Researcher: The target is a PqqD family peptide modification chaperone from Halobacillus.

Target sequence: MRPLLKRKKQYEVVEMDKEWMVLDLEAYTITTLNEVGSFCWSILHEDKSLEDMVEMVAEEYRMEPRDVEHDVTLFINKMKHVGLIEHVS

Starting antibody Fv, numbered sequentially along each chain: VH: EVKLVESGGGLVKPGGSLKLSCAASGFELQYYGMSWIRQTPEKRLEWVATISSMTQATYYPDSVKGRFTISKDNARNTLYLQMSSLRSGDTALYYCTRLQVTVSGLDVWGQGTTVTVSS VL: DVLMTQTPLSLPVSLGDQASISCRSSQSLLRSNGINRLEWYLQKPGQSPKLLIYKASNRASGVPDRFSGSGSGTDFTLKISRVEAEDLGVYYCFQRLYGTYTFGSGTKLEIK

This is the structural model for those sequences.
């Protein structure tokens, strides 16, 4: 069983072309995402494991999974650190 | 319920053009890769086109490249296949399919729409 | 192009028999993360194809456990432990390597 990741709650999103801003209206914070980060955020519209996210990024950008795994892991760690995503209990 | 419904097939002469549509319901196209798969009269299945989920990058086999264009309209939740320079070898039942990346397969198929290329 | 060779083309069986279908690819289907981009589909008479197996060995949702997929690289097998009437139809293997996608020619499973 692979642990799933989810958005911690509902957030407002401002989409600016390929870069997104995630607004936490309760904490009054804004998190800016580059193109790949915005894609990763969008696929978390449903809960996903790290492995699933790597597969989805690799498929979308036509890359080998090993070539994107580090960047997806960094995204997840950053988003957990800023409090926007968490593991499903 | 997740559903795909193809339309726009018919009889065309060689060299003609046709635009197929695929209406999606129960899910949002923006989150999924989508493909067209065709089944020939000999019952062979052939991949025809794929469009990626959000980047909308497109991919084709050499047999249709330059003649077919896949596109989607996320606002209408509809996938398209523009076919041109049609040949008798393009005669087939055309299926619209959804790529479920977490399952890693074509998990939803429509009923298909028939294209017949005949003089 | 990746050539997919499926054998046999026709597989007559009695209900309750074990059935085995082979699929061979002209290139390895194994990705850098250890995942084989190989799928199996069943098309029952009068229906659209349906996903049975993904990643060479994982059953899709709702697929009975009498279906099993195995193999890696270039050689893959689909087994049905006890054939039931609802299993009749044409089985296709399918590769989704980066760049091109190819089906096998199909195996018709039918009652002898």
């Amino acid at each position: 069983m692979r642990p799933l990741l989810k958005r911690k709650k509902q957030y407002e999103v401002v989409e600016m072309d390929k870069e997104w801003m995630v607004l936490d209206l309760e904490a009054y914070t804004i998190t800016t995402l580059n193109e790949v980060g915005s894609f990763c955020w969008s696929i978390l519209h449903e809960d996903k494991s790290l492995e699933d996210m790597v597969e989805m990024v690799a498929e979308e950008y036509r890359m080998e999974p090993r070539d994107v795994e580090h960047d997806v892991t960094l995204f997840i760690n950053k988003m957990k650190h800023v409090g926007l995503i968490e593991h499903v209990s | 319920e997740v559903k795909l419904v193809e339309s726009g097939g018919g009889l065309v002469k060689p060299g003609g053009s046709l635009k197929l549509s695929c209406a999606a319901s129960g899910f949002e196209l923006q989150y999924y890769g989508m493909s067209w798969i065709r089944q020939t009269p000999e019952k062979r299945l052939e991949w025809v086109a794929t469009i990626s989920s959000m980047t909308q990058a497109t991919y084709y086999p050499d047999s249709v490249k330059g003649r077919f264009t896949i596109s989607k309209d996320n606002a209408r939740n509809t996938l398209y296949l523009q076919m041109s320079s049609l040949r008798s070898g393009d005669t087939a039942l055309y299926y619209c399919t959804r790529l479920q990346v977490t399952v890693s397969g074509l998990d939803v198929w429509g009923q298909g729409t028939t294209v017949t290329v005949s003089s | 192009d990746v050539l997919m060779t499926q054998t046999p083309l026709s597989l007559p069986v009695s209900l309750g028999d074990q059935a085995s279908i082979s699929c061979r690819s002209s290139q390895s289907l194994l990705r850098s993360n250890g995942i084989n981009r190989l799928e199996w589909y069943l098309q029952k008479p009068g229906q659209s194809p349906k996903l049975l197996i993904y990643k060479a060995s994982n059953r899709a949702s709702g697929v009975p456990d009498r279906f099993s997929g195995s193999g890696s690289g270039t050689d893959f097998t689909l087994k049905i432990s006890r054939v039931e009437a609802e299993d009749l139809g044409v089985y296709y293997c399918f590769q989704r390597l980066y760049g091109t996608y190819t089906f096998g020619s199909g195996t018709k499973l039918e009652i002898k």

Modeller: All structures and outcomes here are computed predictions, not measurements.

Researcher: True or false: leucine in place of VL Arg31 would favor binding.

Modeller: True, as predicted, and this mutant becomes the current lead. In CDR-L1, arginine forms a salt bridge with target Glu64 and a hydrogen bond to the Met63 backbone; leucine instead rests against target Pro65. Target Glu55 also changes partners, from VL Asn33 and Arg37 to VL Lys55. The nonpolar fit, the rearrangement or both may account for the gain.

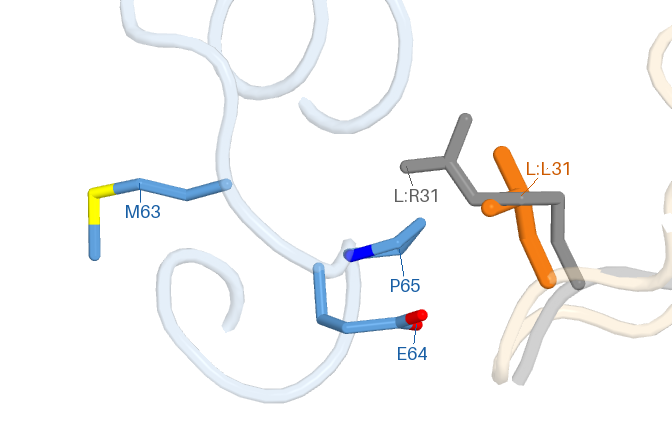
Leucine (orange) in place of VL Arg31 (gray), with target Met63, Glu64 and Pro65 (blue). In every panel, a dashed line is a polar contact in that particular model; the text goes by what most predictions agree on, which may be fewer bonds.

Researcher: Does glutamate in place of VL Tyr98 reduce affinity?

Modeller: Yes, predicted affinity decreases. This CDR-L3 tyrosine touches target Met63 and Glu64 and hydrogen-bonds to the latter. Glutamate loses those contacts and sits near Glu64, where the negative charges probably repel.

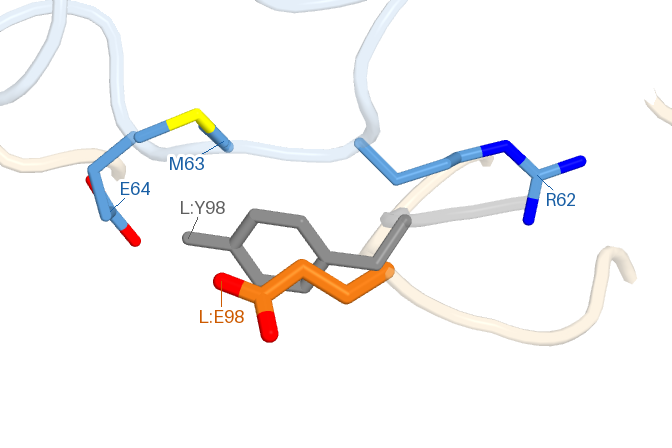
Glutamate in place of VL Tyr98, with target Arg62, Met63 and Glu64.

Researcher: How would binding shift with leucine in place of VL Ser32, serine in place of VL Asn33 and arginine in place of VL Tyr98?

Modeller: It is predicted to weaken sharply. Ser32 of VL normally hydrogen-bonds to target Glu64 and Arg66, while VL Asn33 touches target Pro65 and VL Tyr98 engages target Glu64. The mutant cannot be placed reliably, so its contacts offer no explanation.

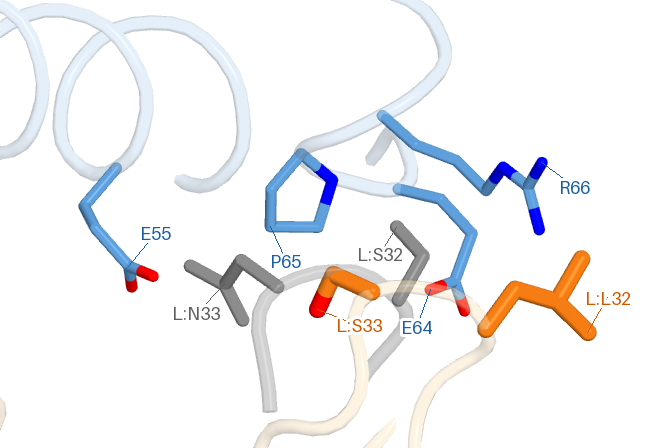
Leucine and serine in place of VL Ser32 and Asn33, with target Glu64, Pro65 and Arg66.

Researcher: Can I order phenylalanine in place of VH Met54 without worrying about losing binding?

Modeller: Yes, binding is expected to improve, making this the current lead. The CDR-H2 methionine lies against target Trp20, Phe39 and Ser42. Phenylalanine keeps these and reaches target Lys18 and Ser38, while VH Thr55 gains a backbone hydrogen bond to that lysine. The ring probably fills this partly aromatic patch better.

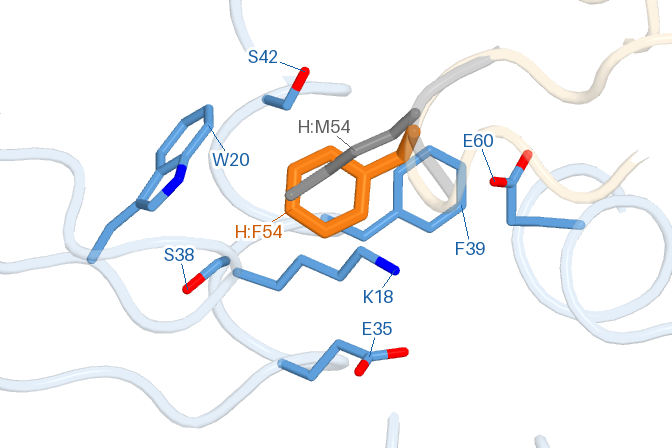
Phenylalanine in place of VH Met54, with target Lys18, Trp20, Ser38, Phe39 and Ser42.

Researcher: Would tryptophan in place of VH Thr55, histidine in place of VL Leu31 and tryptophan in place of VL Tyr98 hurt the binder's grip?

Modeller: Yes, modelled binding weakens greatly. Histidine still meets target Pro65, and both tryptophans add contacts. However, VH position 55 loses its side-chain hydrogen bond to target Glu60 and its backbone bond to Lys18, and VH Phe54 loses target Lys18 and Ser38. Bulk may unsettle CDR-H2, though no substitution is isolated.

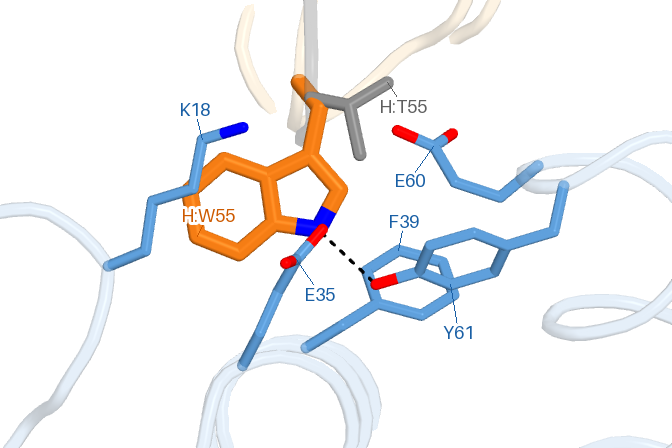
Tryptophan in place of VH Thr55, with target Lys18, Glu35, Glu60 and Tyr61.

Researcher: True or false: aspartate in place of VH Ser53, valine in place of VL Leu31 and glycine in place of VL Tyr101 would favor binding.

Modeller: False; the prediction strongly disfavors them. Aspartate replaces a side-chain hydrogen bond to target Glu60 with a like charge, and glycine removes CDR-L3 hydrogen bonds to target Glu59 and Arg62. Either could be costly. Valine retains contact with target Pro65.

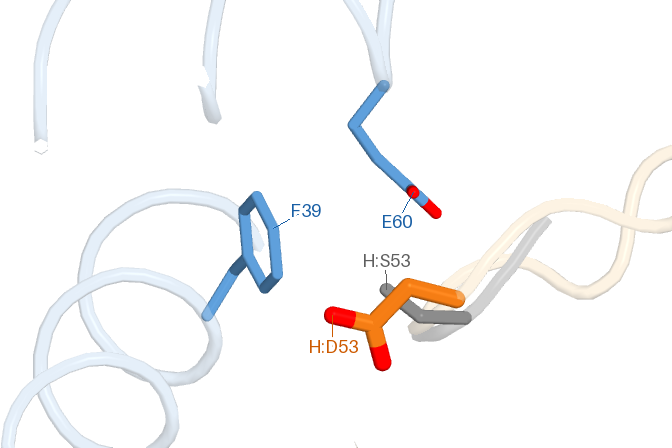
Aspartate in place of VH Ser53, with target Phe39 and Glu60.

Researcher: Does phenylalanine in place of VH Tyr31 reduce affinity?

Modeller: No, predicted affinity seems steady. Either ring in this CDR-H1 position rests on target His45, suggesting the hydroxyl is dispensable. The current lead keeps tyrosine.

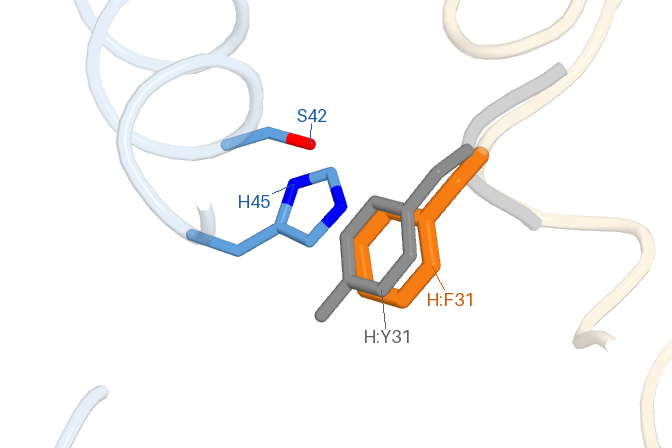
Phenylalanine in place of VH Tyr31, with target Ser42 and His45.

Researcher: How would binding shift with aspartate in place of VH Tyr31, leucine in place of VH Ser53 and lysine in place of VL Arg37?

Modeller: It is expected to weaken. Aspartate only grazes target His45, and leucine reaches target Phe39 but forfeits serine's side-chain hydrogen bond to Glu60. Lysine preserves the salt bridge to target Glu59, although VL Tyr101 loses its bond there. These losses may share responsibility.

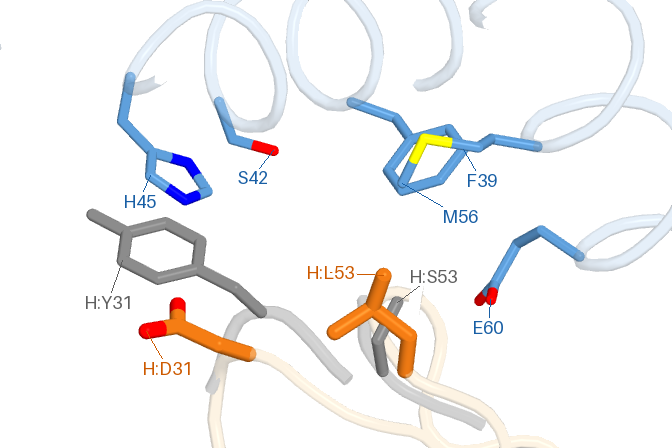
Leucine and aspartate in place of VH Ser53 and Tyr31, with target Phe39, His45 and Glu60.

Researcher: Can I order asparagine in place of VH Tyr31, glutamate in place of VL Ser32 and glutamine in place of VL Tyr101 without risking binding?

Modeller: No, predicted binding drops steeply. The original residues engage target His45, Glu64, Arg66, Glu59 and Arg62. The new glutamate might repel target Glu64, but without a trustworthy model of the complex that is conjecture.

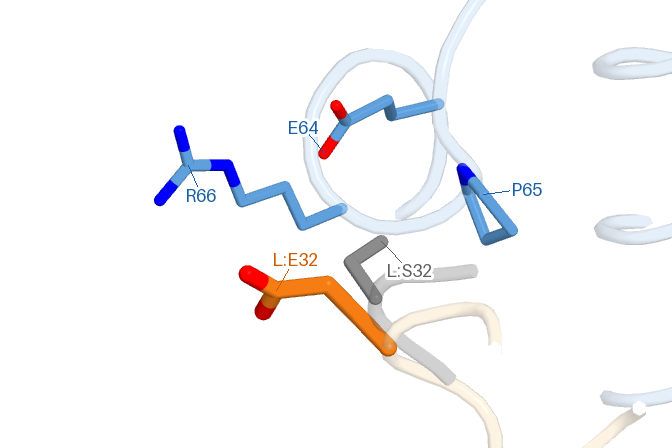
Glutamate in place of VL Ser32, with target Glu64, Pro65 and Arg66.

Researcher: Would methionine in place of VL Ser32 hurt the grip?

Modeller: Yes, computed binding weakens. Methionine lies against target Glu64 and Arg66 and keeps the bond from its own backbone, but loses the hydroxyl's hydrogen bonds to both. Nonpolar contact appears a poor exchange here.

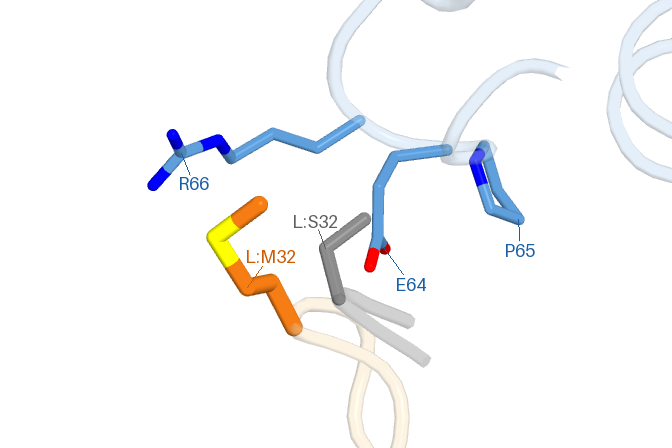
Methionine in place of VL Ser32, with target Glu64, Pro65 and Arg66.

Researcher: True or false: glutamine in place of VH Tyr31 would favor binding.

Modeller: False; it is predicted to disfavor binding. Tyrosine leans on target His45, whereas glutamine finds no lasting partner, perhaps because a flexible polar chain cannot mimic a flat ring.

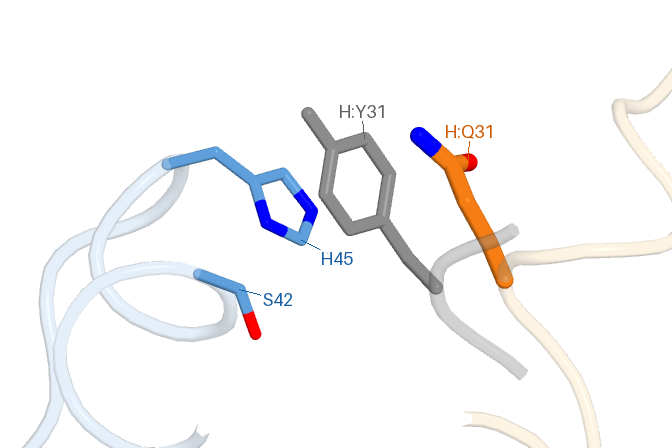
Glutamine in place of VH Tyr31, with target Ser42 and His45.

Researcher: Do arginine in place of VH Gln30, arginine in place of VH Ser52 and glycine in place of VH Ser104 reduce affinity?

Modeller: No, predicted affinity increases, and all three enter the current lead. VH Arg30 forms a salt bridge with target Glu15, where glutamine has no stable contact. VH Arg52 trades serine's hydrogen bond to target Glu60 for packing against Glu59 and Glu60, plus a salt bridge to Glu59 and a bond to its backbone. Charge pairing plausibly outweighs the proximity of target Arg62. Neither residue at VH 104, in CDR-H3, steadily touches the target, and individual contributions remain unresolved.

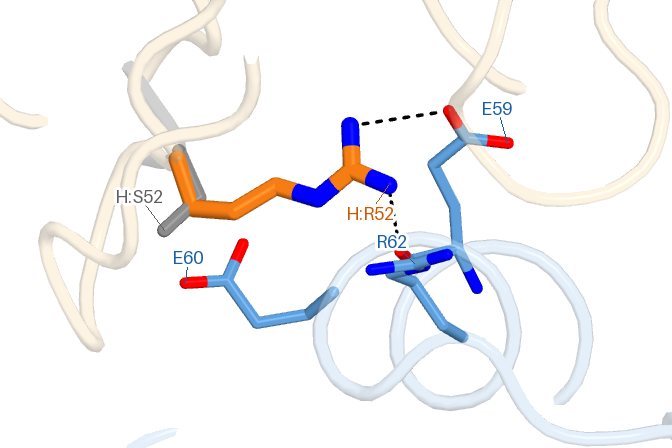
Arginine in place of VH Ser52, with target Glu59, Glu60 and Arg62.

Researcher: How would binding shift with threonine in place of VH Tyr31?

Modeller: It would likely weaken, by prediction. Threonine still touches target His45, but may cover it less well than a ring. VL Tyr98 also stops packing against target Glu64.

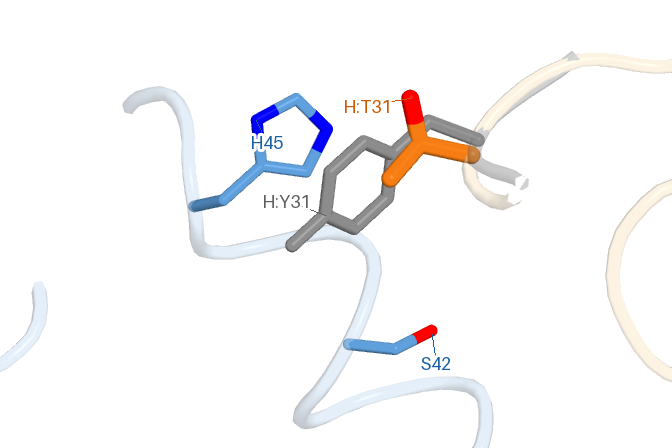
Threonine in place of VH Tyr31, with target Ser42 and His45.

Researcher: Can I order alanine in place of VH Arg52, histidine in place of VH Phe54 and tyrosine in place of VL Arg37 without losing binding?

Modeller: No, expect a large drop. Both arginines' salt bridges to target Glu59 disappear, histidine loses target Lys18, and VL Ser32 loses its hydrogen bonds. New bonds from histidine to target Ser38 and tyrosine to target Glu55 apparently cannot compensate.

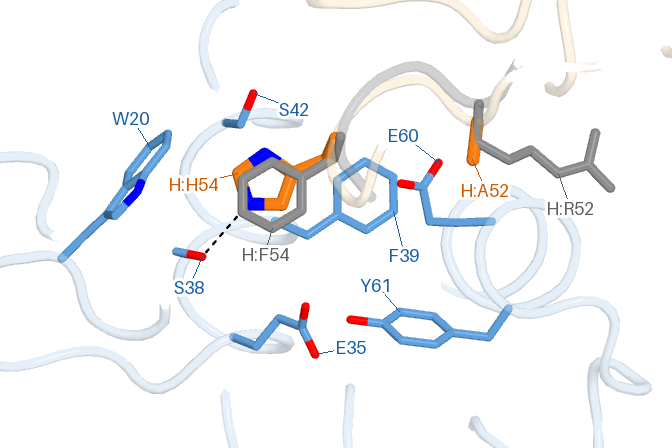
Histidine and alanine in place of VH Phe54 and Arg52, with target Trp20, Ser38, Phe39 and Glu60.

Researcher: Would glutamate in place of VL Tyr98 hurt the current lead's grip?

Modeller: No, modelled binding holds about steady, and tyrosine stays. Glutamate gives up hydrogen bonds to target Arg62 and Glu64 and merely brushes Arg62. Unlike before, its charge is not close to target Glu64, which may explain the tolerance in this background.

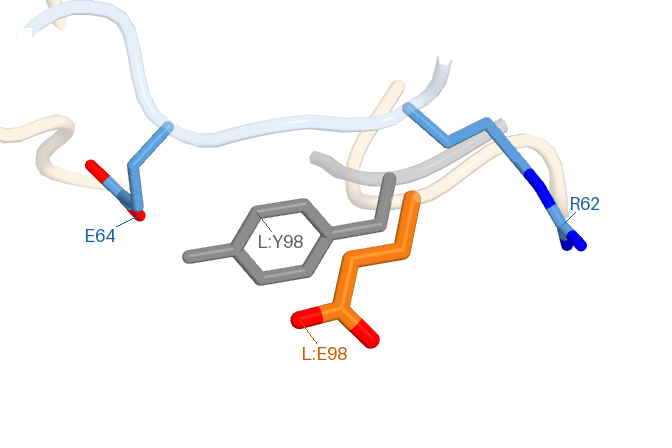
Glutamate in place of VL Tyr98, with target Arg62 and Glu64.

Researcher: True or false: phenylalanine in place of VH Tyr59, aspartate in place of VL Lys55 and lysine in place of VL Arg96 would favor binding.

Modeller: False; predicted binding is far weaker. Phenylalanine keeps tyrosine's contact with target Arg62, but the salt bridges from CDR-L2 to target Glu55 and from CDR-L3 to target Glu59 vanish. Those losses probably matter most; lysine keeps the charge but may lack arginine's reach.

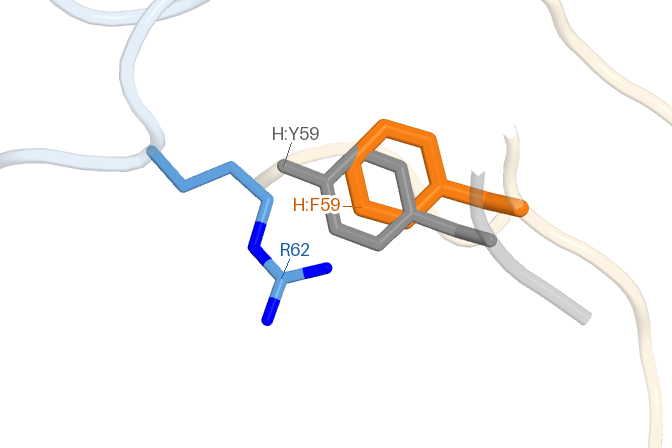
Phenylalanine in place of VH Tyr59, with target Arg62.

Researcher: Which design is best overall?

Modeller: The current lead, carrying VL Leu31 and VH Arg30, Arg52, Phe54 and Gly104. It is predicted to bind far better than the start, with a confidently modelled interface.

Final sequence: VH: EVKLVESGGGLVKPGGSLKLSCAASGFELRYYGMSWIRQTPEKRLEWVATIRSFTQATYYPDSVKGRFTISKDNARNTLYLQMSSLRSGDTALYYCTRLQVTVGGLDVWGQGTTVTVSS VL: DVLMTQTPLSLPVSLGDQASISCRSSQSLLLSNGINRLEWYLQKPGQSPKLLIYKASNRASGVPDRFSGSGSGTDFTLKISRVEAEDLGVYYCFQRLYGTYTFGSGTKLEIK

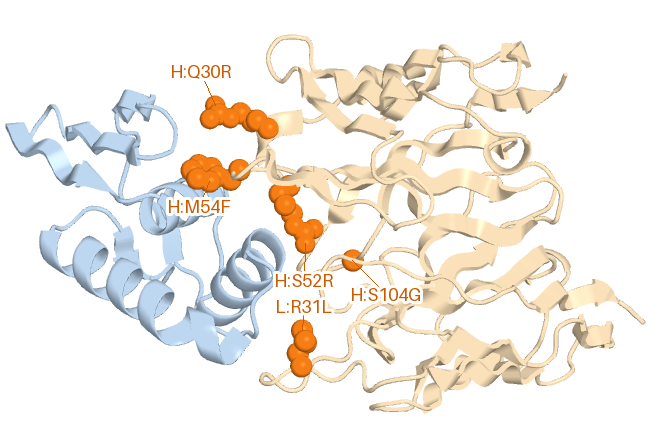
The final complex, with the target pale blue, the binder pale orange and changed side chains as orange spheres.

Researcher: What does this target want from a binder?

Modeller: The predictions favor positive side chains facing its glutamates: VH Arg52, VL Arg37 and VL Arg96 at target Glu59, VL Lys55 at target Glu55, and VH Arg30 at target Glu15. They favor small hydroxyl residues for hydrogen bonding, with VH Ser53 and Thr55 at target Glu60 and VL Ser32 at target Glu64 and Arg66. For packing, they prefer phenylalanine at VH 54 against target Trp20 and Phe39, an aromatic ring at VH 31 against target His45, and leucine at VL 31 against target Pro65. The unvaried VH Leu99, Val101 and Thr102 cover the target helix bearing Asp52 through Glu59.

They argue against placing acids close to target Glu60 or Glu64, replacing the small hydroxyl residues with bulky ones, and stripping salt bridges from target Glu55 and Glu59, though much of that evidence comes from combined substitutions.